Side-chain changes in an antibody Fv against a C_GCAxxG_C_C family protein

The target, a C_GCAxxG_C_C family protein from an Oscillospiraceae bacterium (possibly one domain of it): MLRHKLSVSEISAMFADGLSCSQVVLGQWADELGYDQEEAHRMASAFGGGMFRGDTCGAVTGALVAIGLKYGYSDDSPEKKDILMNKVAQFQKEFIEKMGSTVCRELVGYDFAQDGGLARAAASGRLMTFCPMAVATALELLDELM

The starting Fv: VH: QVQLQESGPGLVKPSETLSLTCTVSGGSVDDEVSIWGWIRQPPGKGLEWIGSIFGEGYTLYNPSLKSRVTISVDTSKNQFSLKMNSMTAADTAVYYCARLRVESVDLPGGFPELVFEYWGQGTLVTVSS VL: QSALTQPPSVSGAPGQRVAISCTGSSAIFGGGSLVHWYQQLPRTAPKLLIYGNDKRPSGVPDRFSGSQSGTSASLVITGLQPEDEADYFCQSSVKRLQAYVFGTGTKVTVL

The site was mostly helical, taking in target Leu118 to Thr129, a second patch from Ala13 to Ser20, and loop residues Gly49, Phe52 and Tyr110. Numbering runs sequentially along each chain, without an antibody scheme. No affinities were measured, and every structure and outcome here is a computed prediction. The starting Fv was the first baseline.

Design 1. Heavy-chain Y58Q/L60I was predicted to bind about as well as the baseline. In CDR-H2, Tyr58 had rested against target Gly125 and Met128, which Gln only grazed, while Ile60 settled more firmly against Met128 than Leu had. The loss and gain may have cancelled, and the baseline stayed.

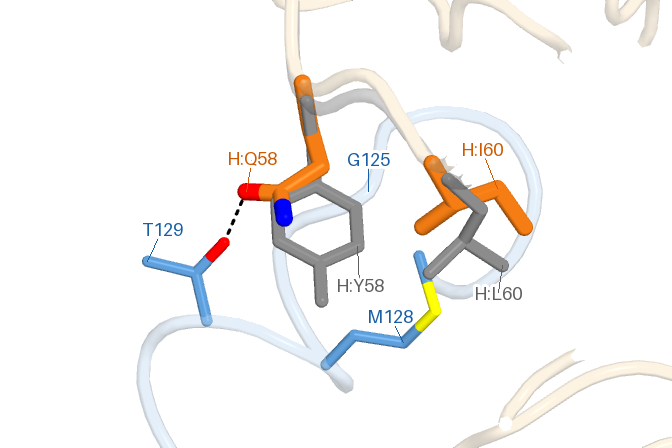
Heavy-chain Y58Q/L60I near target Gly125, Met128 and Thr129, with old side chains gray, new ones orange and target residues blue. Each close-up shows one of several predicted models, with close polar atoms joined by dashes; some don't hold up in repeat predictions, and the text doesn't count them.

Design 2. Heavy-chain E32Y/P112L made for a much worse predicted binder. Glu32 in CDR-H1 had formed a salt bridge with target Arg120, which neutral Tyr only brushed. Leu112 in CDR-H3 kept proline's contact with target Met128 and added Ala122. The lost charge pair was the likelier cause, though replacing proline may also have loosened the loop.

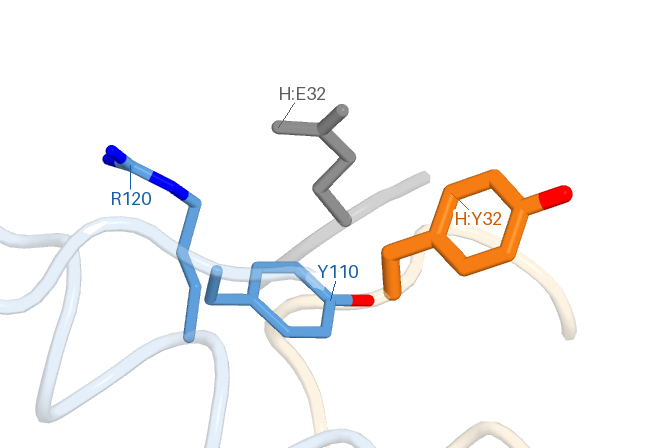
Heavy-chain E32Y with target Tyr110 and Arg120.

Design 3. Honestly, the heavy-chain I35W/E56H/P108N/G109N mutant looked like a big step backward in the prediction. Ile35 had touched target Ala123, Glu56 had paired with Arg126, Pro108 had lain across Gly18 to Ser20, and Gly109 had skimmed Phe15. The mutant could not be placed reliably, so there were no new contacts to explain the result.

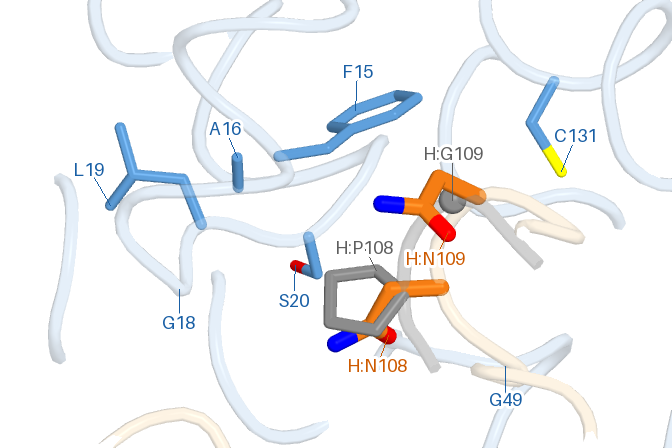
Heavy-chain P108N/G109N with target Phe15, Ala16, Gly18, Leu19 and Ser20.

Design 4. Heavy-chain F54L/G109T/G110S/P112L produced looser predicted binding than the baseline. The Phe54 ring in CDR-H2 had covered target Ala123, Gly125 and Met128, whereas Leu reached only Gly125, and nearby heavy-chain Glu56 lost its backbone hydrogen bond to target Ser124. In CDR-H3, Thr109, Ser110 and Leu112 gained contact with target Gly18, Leu127 and Ala122 respectively, apparently too little to compensate.

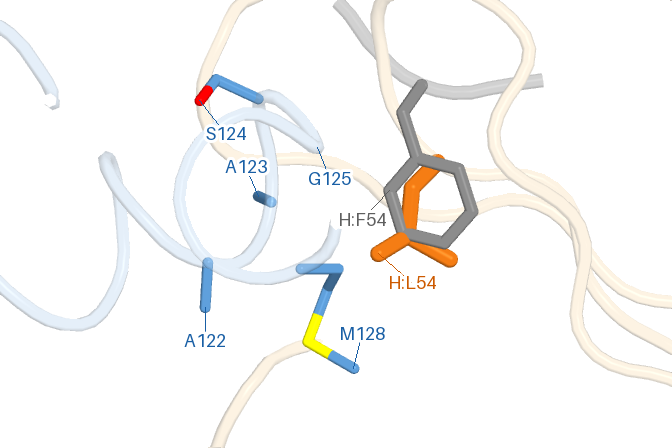
Heavy-chain F54L with target Ala123, Gly125 and Met128.

Design 5. Against the target, heavy-chain E56S/P108S made for a better predicted binder. Ser56 gave up the salt bridge to target Arg126, but kept the backbone hydrogen bond to Ser124 and added one from its hydroxyl to the Ser124 backbone. Where Pro108 had simply leaned on the target loop, Ser hydrogen-bonded to the backbone of Gly18 and Leu19. Small polar side chains seemed to suit this exposed main chain, although neither change was tested alone. Both were carried into the new baseline.

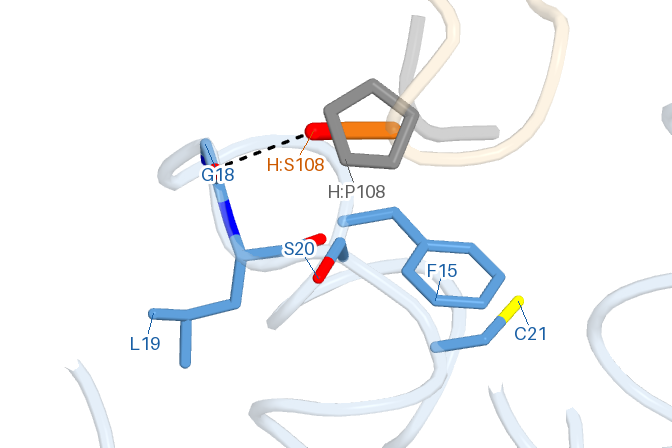
Heavy-chain P108S with target Gly18, Leu19 and Ser20.

Design 6. The heavy-chain I35V/V105I/L107F/S108Y mutant looked like a step backward in predicted binding. Val35 still touched target Ala123, Ile105 still met Leu118 and Ala122, and Phe107 kept Phe52 and Leu118 but lost Gly49. The clearest difference was Tyr108, which lay against target Ser20 without serine's hydrogen bonds, probably because its hydroxyl sat too far out.

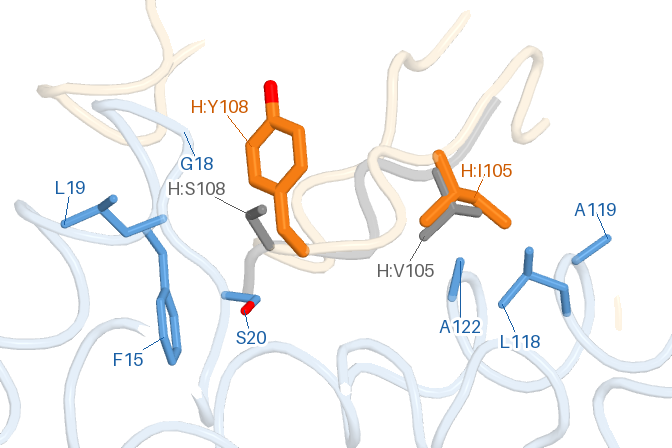
Heavy-chain S108Y/V105I with target Gly18, Leu19, Ser20, Leu118 and Ala122.

Design 7. Heavy-chain S108F with light-chain R96S gave looser predicted binding than the baseline. Phe108 reached target Ser20, Gly48 and Phe52, but had no hydroxyl to offer the backbone. In CDR-L3, Arg96 had formed a salt bridge with target Asp17, while Ser only skimmed Ala16. Either polar loss could have been responsible.

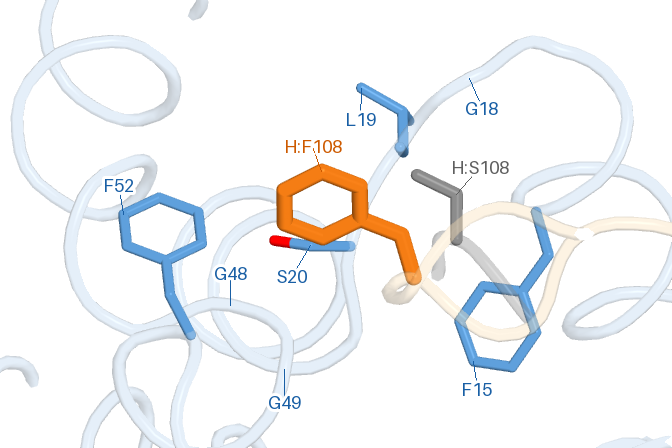
Heavy-chain S108F with target Gly18, Ser20, Gly48 and Phe52.

Design 8. Heavy-chain S108M with light-chain K95Y made for a far worse predicted binder. Met108 traded the hydrogen bonds to target Gly18 and Leu19 for contact with Gly48 and Phe52. Light-chain Lys95 had rested on target Ala16, which Tyr hardly reached, and heavy-chain Phe54 lost touch with target Ser124. Again, hydrophobic contact seemed a poor substitute for serine's bonding.

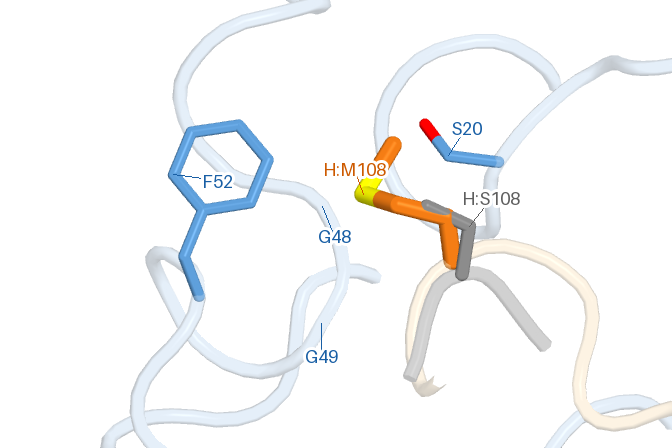
Heavy-chain S108M with target Ser20, Gly48, Gly49 and Phe52, the old binder laid onto the new pose.

Design 9. The heavy-chain E32G/I35F/S108D/G109Y mutant looked like a setback in the prediction. Gly32 replaced the salt bridge to target Arg120 with a backbone hydrogen bond, and Phe35 stayed on Ala123. Asp108 bonded to the backbone of target Cys21 and Gly49 instead of Gly18 and Leu19, while Tyr109 pressed against Phe15, Ala16 and Met128. The pose shifted, moving heavy-chain Phe54 off target Ser124, Gly125 and Met128 and onto Ala119 and Arg120. The new contacts apparently did not repay that displacement.

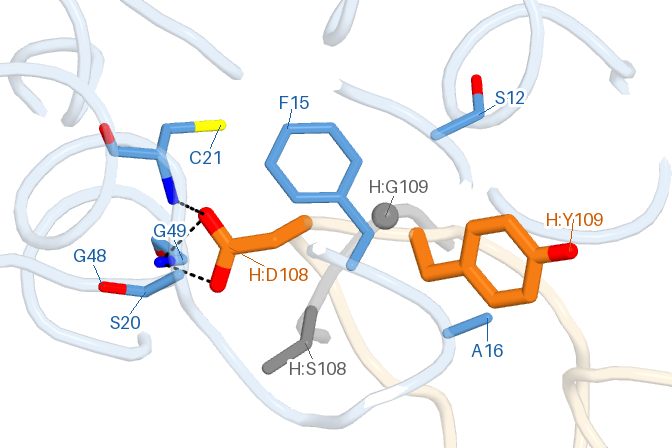
Heavy-chain S108D/G109Y with target Phe15, Ala16, Ser20, Cys21, Gly48 and Gly49.

Design 10. Heavy-chain E32D/S56E produced weaker predicted binding than the baseline. Asp32 preserved the salt bridge to target Arg120. Glu56 recovered the one to Arg126 but lacked serine's side-chain bond to the Ser124 backbone, and heavy-chain Ser108 lost its bond to target Leu19. This suggested that a hydroxyl at 56 was worth more than the charge pair, perhaps because water competes well for surface charges.

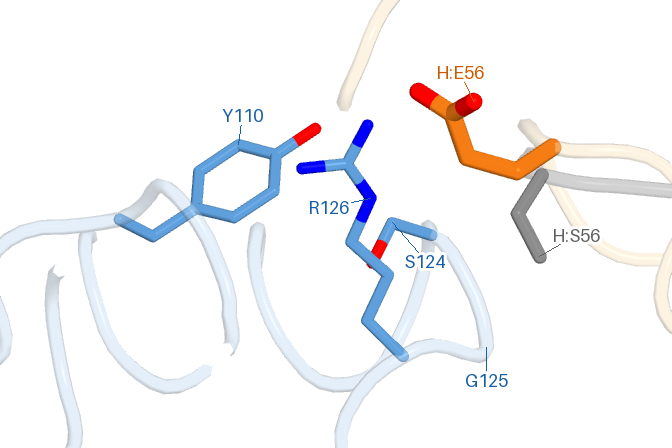
Heavy-chain S56E with target Ser124, Gly125 and Arg126.

Design 11. Heavy-chain E32D/Y58H/L107F with light-chain V94I made for a better predicted binder. Asp32 held on to target Arg120, and His58 kept Thr129 while giving up Gly125 and Met128. Phe107 met the same target Gly49, Phe52 and Leu118 as Leu had, possibly filling that hydrophobic patch better. Light-chain 94 made no lasting target contact as Val or Ile. Elsewhere, heavy-chain Val102 regained target Ala119, and Ser108 lost its bond to Leu19. The contacts did not clearly explain the gain, and all four changes entered the baseline.

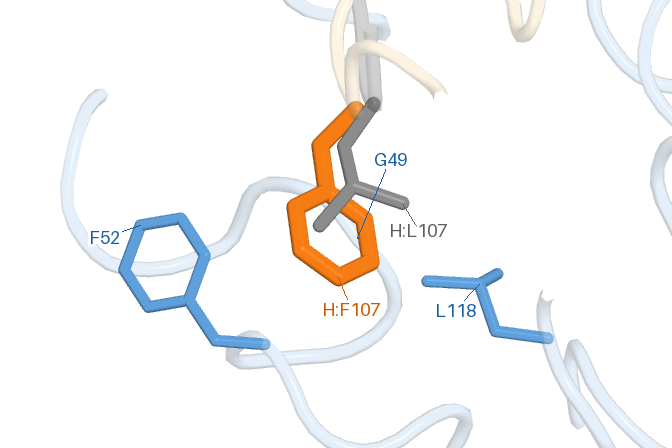
Heavy-chain L107F with target Gly49, Phe52 and Leu118.

Design 12. Honestly, the heavy-chain S34F/F54N mutant looked like a major step backward in predicted binding. Ser34 had grazed target Ala123, and Phe found no stable contact. Asn54 hydrogen-bonded to the backbone of target Ala123 and Ser124, but the ring's broad coverage was gone, as were the bonds from heavy-chain Gly55 and Ser56 to those same residues. Phe54 may have been holding CDR-H2 in position for its neighbours.

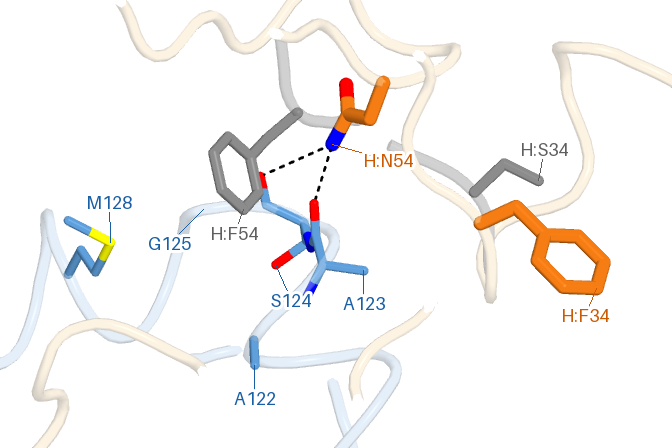
Heavy-chain F54N/S34F with target Ala123, Ser124, Gly125 and Met128.

Design 13. Heavy-chain D32T/V102L/V105K/G109V gave far looser predicted binding than the baseline. No dependable pose emerged, so any explanation is a guess. Thr32 removed the charge facing target Arg120, and Lys105 put a charge where Val had met Leu118 and Ala122. Leu102 added bulk opposite target Ala119, Ala122 and Ala123, as did Val109 near Phe15.

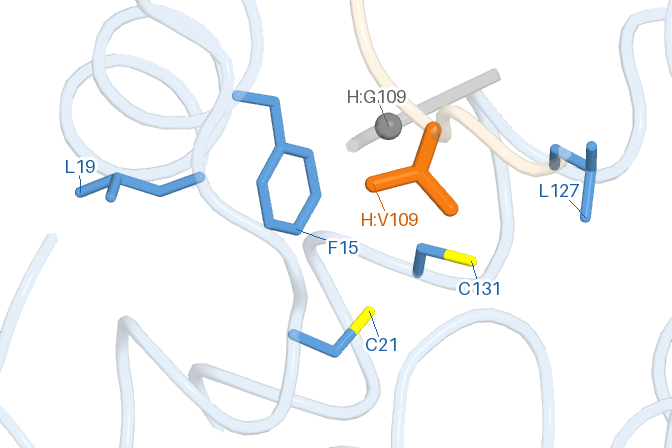
Heavy-chain G109V with target Phe15, Leu127 and Cys131.

Design 14. Heavy-chain H58D/G110L made for a much worse predicted binder. Asp58 kept contact with target Thr129 and added a hydrogen bond to it. Gly110 had only skimmed target Leu127 and Met128, whereas Leu reached Phe15 and Cys131. Those gains did not explain the drop, though desolvating Asp or straining CDR-H3 could have been costly.

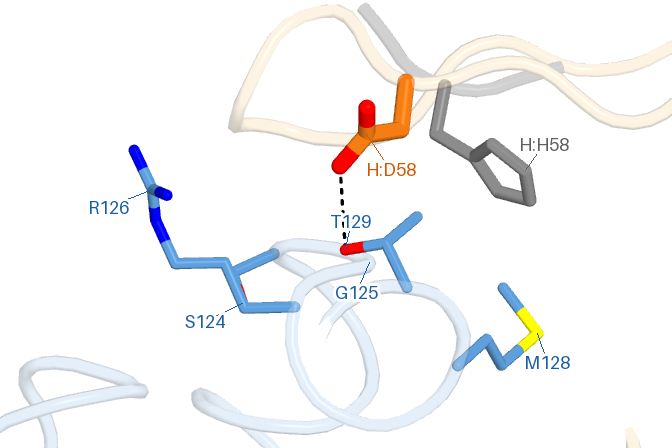
Heavy-chain H58D with target Gly125, Met128 and Thr129.

Design 15. The heavy-chain G55S/G109L mutant looked like a step backward in the prediction. Ser55 kept glycine's backbone hydrogen bond to target Ala123 and added a side-chain one. Leu109 turned a light touch on target Phe15 into firm contact, while heavy-chain Val102 lost target Ala119. With so little lost, the cause may have been loop geometry, since glycine allows backbone angles that other residues resist.

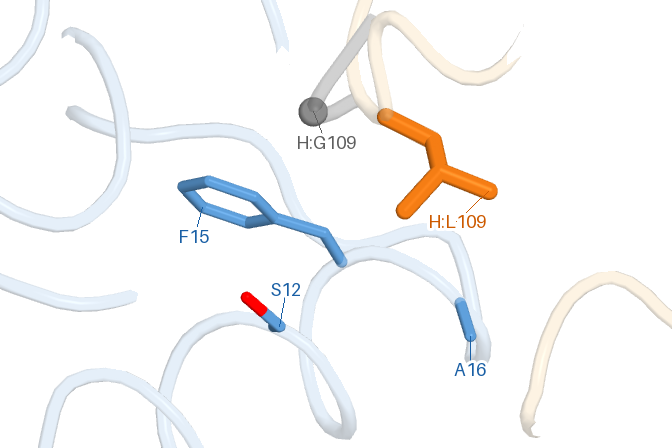
Heavy-chain G109L with target Ser12, Phe15 and Ala16.

Design 16. Heavy-chain S56G/G109S produced looser predicted binding than the baseline. Gly56 kept the backbone hydrogen bond to target Ser124 but lost the hydroxyl's. Ser109 settled against target Phe15, heavy-chain Ser108 switched its bond from target Gly18 to Phe15, and heavy-chain Phe111 left target Met128. The missing hydroxyl and a rearranged CDR-H3 were both plausible causes.

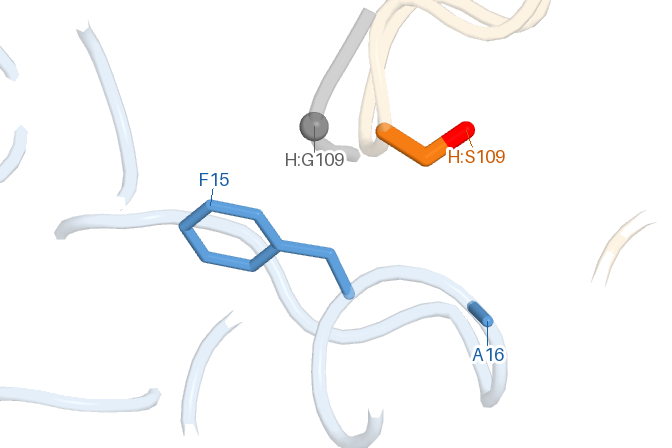
Heavy-chain G109S with target Phe15 and Ala16.

The best overall was design 11, carrying heavy-chain E32D/E56S/Y58H/L107F/P108S and light-chain V94I. It was predicted to bind far better than the starting Fv, with a confidently modelled interface.

Its sequence: VH: QVQLQESGPGLVKPSETLSLTCTVSGGSVDDDVSIWGWIRQPPGKGLEWIGSIFGSGHTLYNPSLKSRVTISVDTSKNQFSLKMNSMTAADTAVYYCARLRVESVDFSGGFPELVFEYWGQGTLVTVSS VL: QSALTQPPSVSGAPGQRVAISCTGSSAIFGGGSLVHWYQQLPRTAPKLLIYGNDKRPSGVPDRFSGSQSGTSASLVITGLQPEDEADYFCQSSIKRLQAYVFGTGTKVTVL

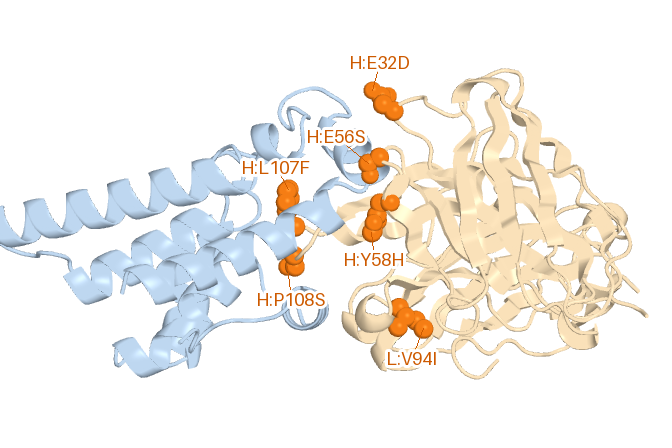
The whole final complex, with the target pale blue, the binder pale orange and side chains that differ from the start as orange spheres.

So what did this target want? The predictions favored an aromatic ring at heavy-chain 54 across target Ala123 to Gly125 and Met128, followed by Gly55 and Ser56 bonding to the target backbone. They also favored Ser at heavy-chain 108, against the backbone at target Gly18. Hydrophobic heavy-chain residues covered the rest: Val102 and Val105 along the target's Leu118 to Ala123 helix, Phe107 against its Phe52 and Leu118, and Phe111 and Pro112 on its Met128. The favored charges were an acid at heavy-chain 32 for target Arg120 and light-chain Arg96 for target Asp17, while pairing with Arg126 appeared dispensable.

The predictions argued against bulky residues at heavy-chain 108, losing the ring at 54, neutralizing 32, and replacing Gly109 or Gly110, even where that added contact. Every design made several changes at once, so these preferences are inferences, strongest where the same pattern recurred.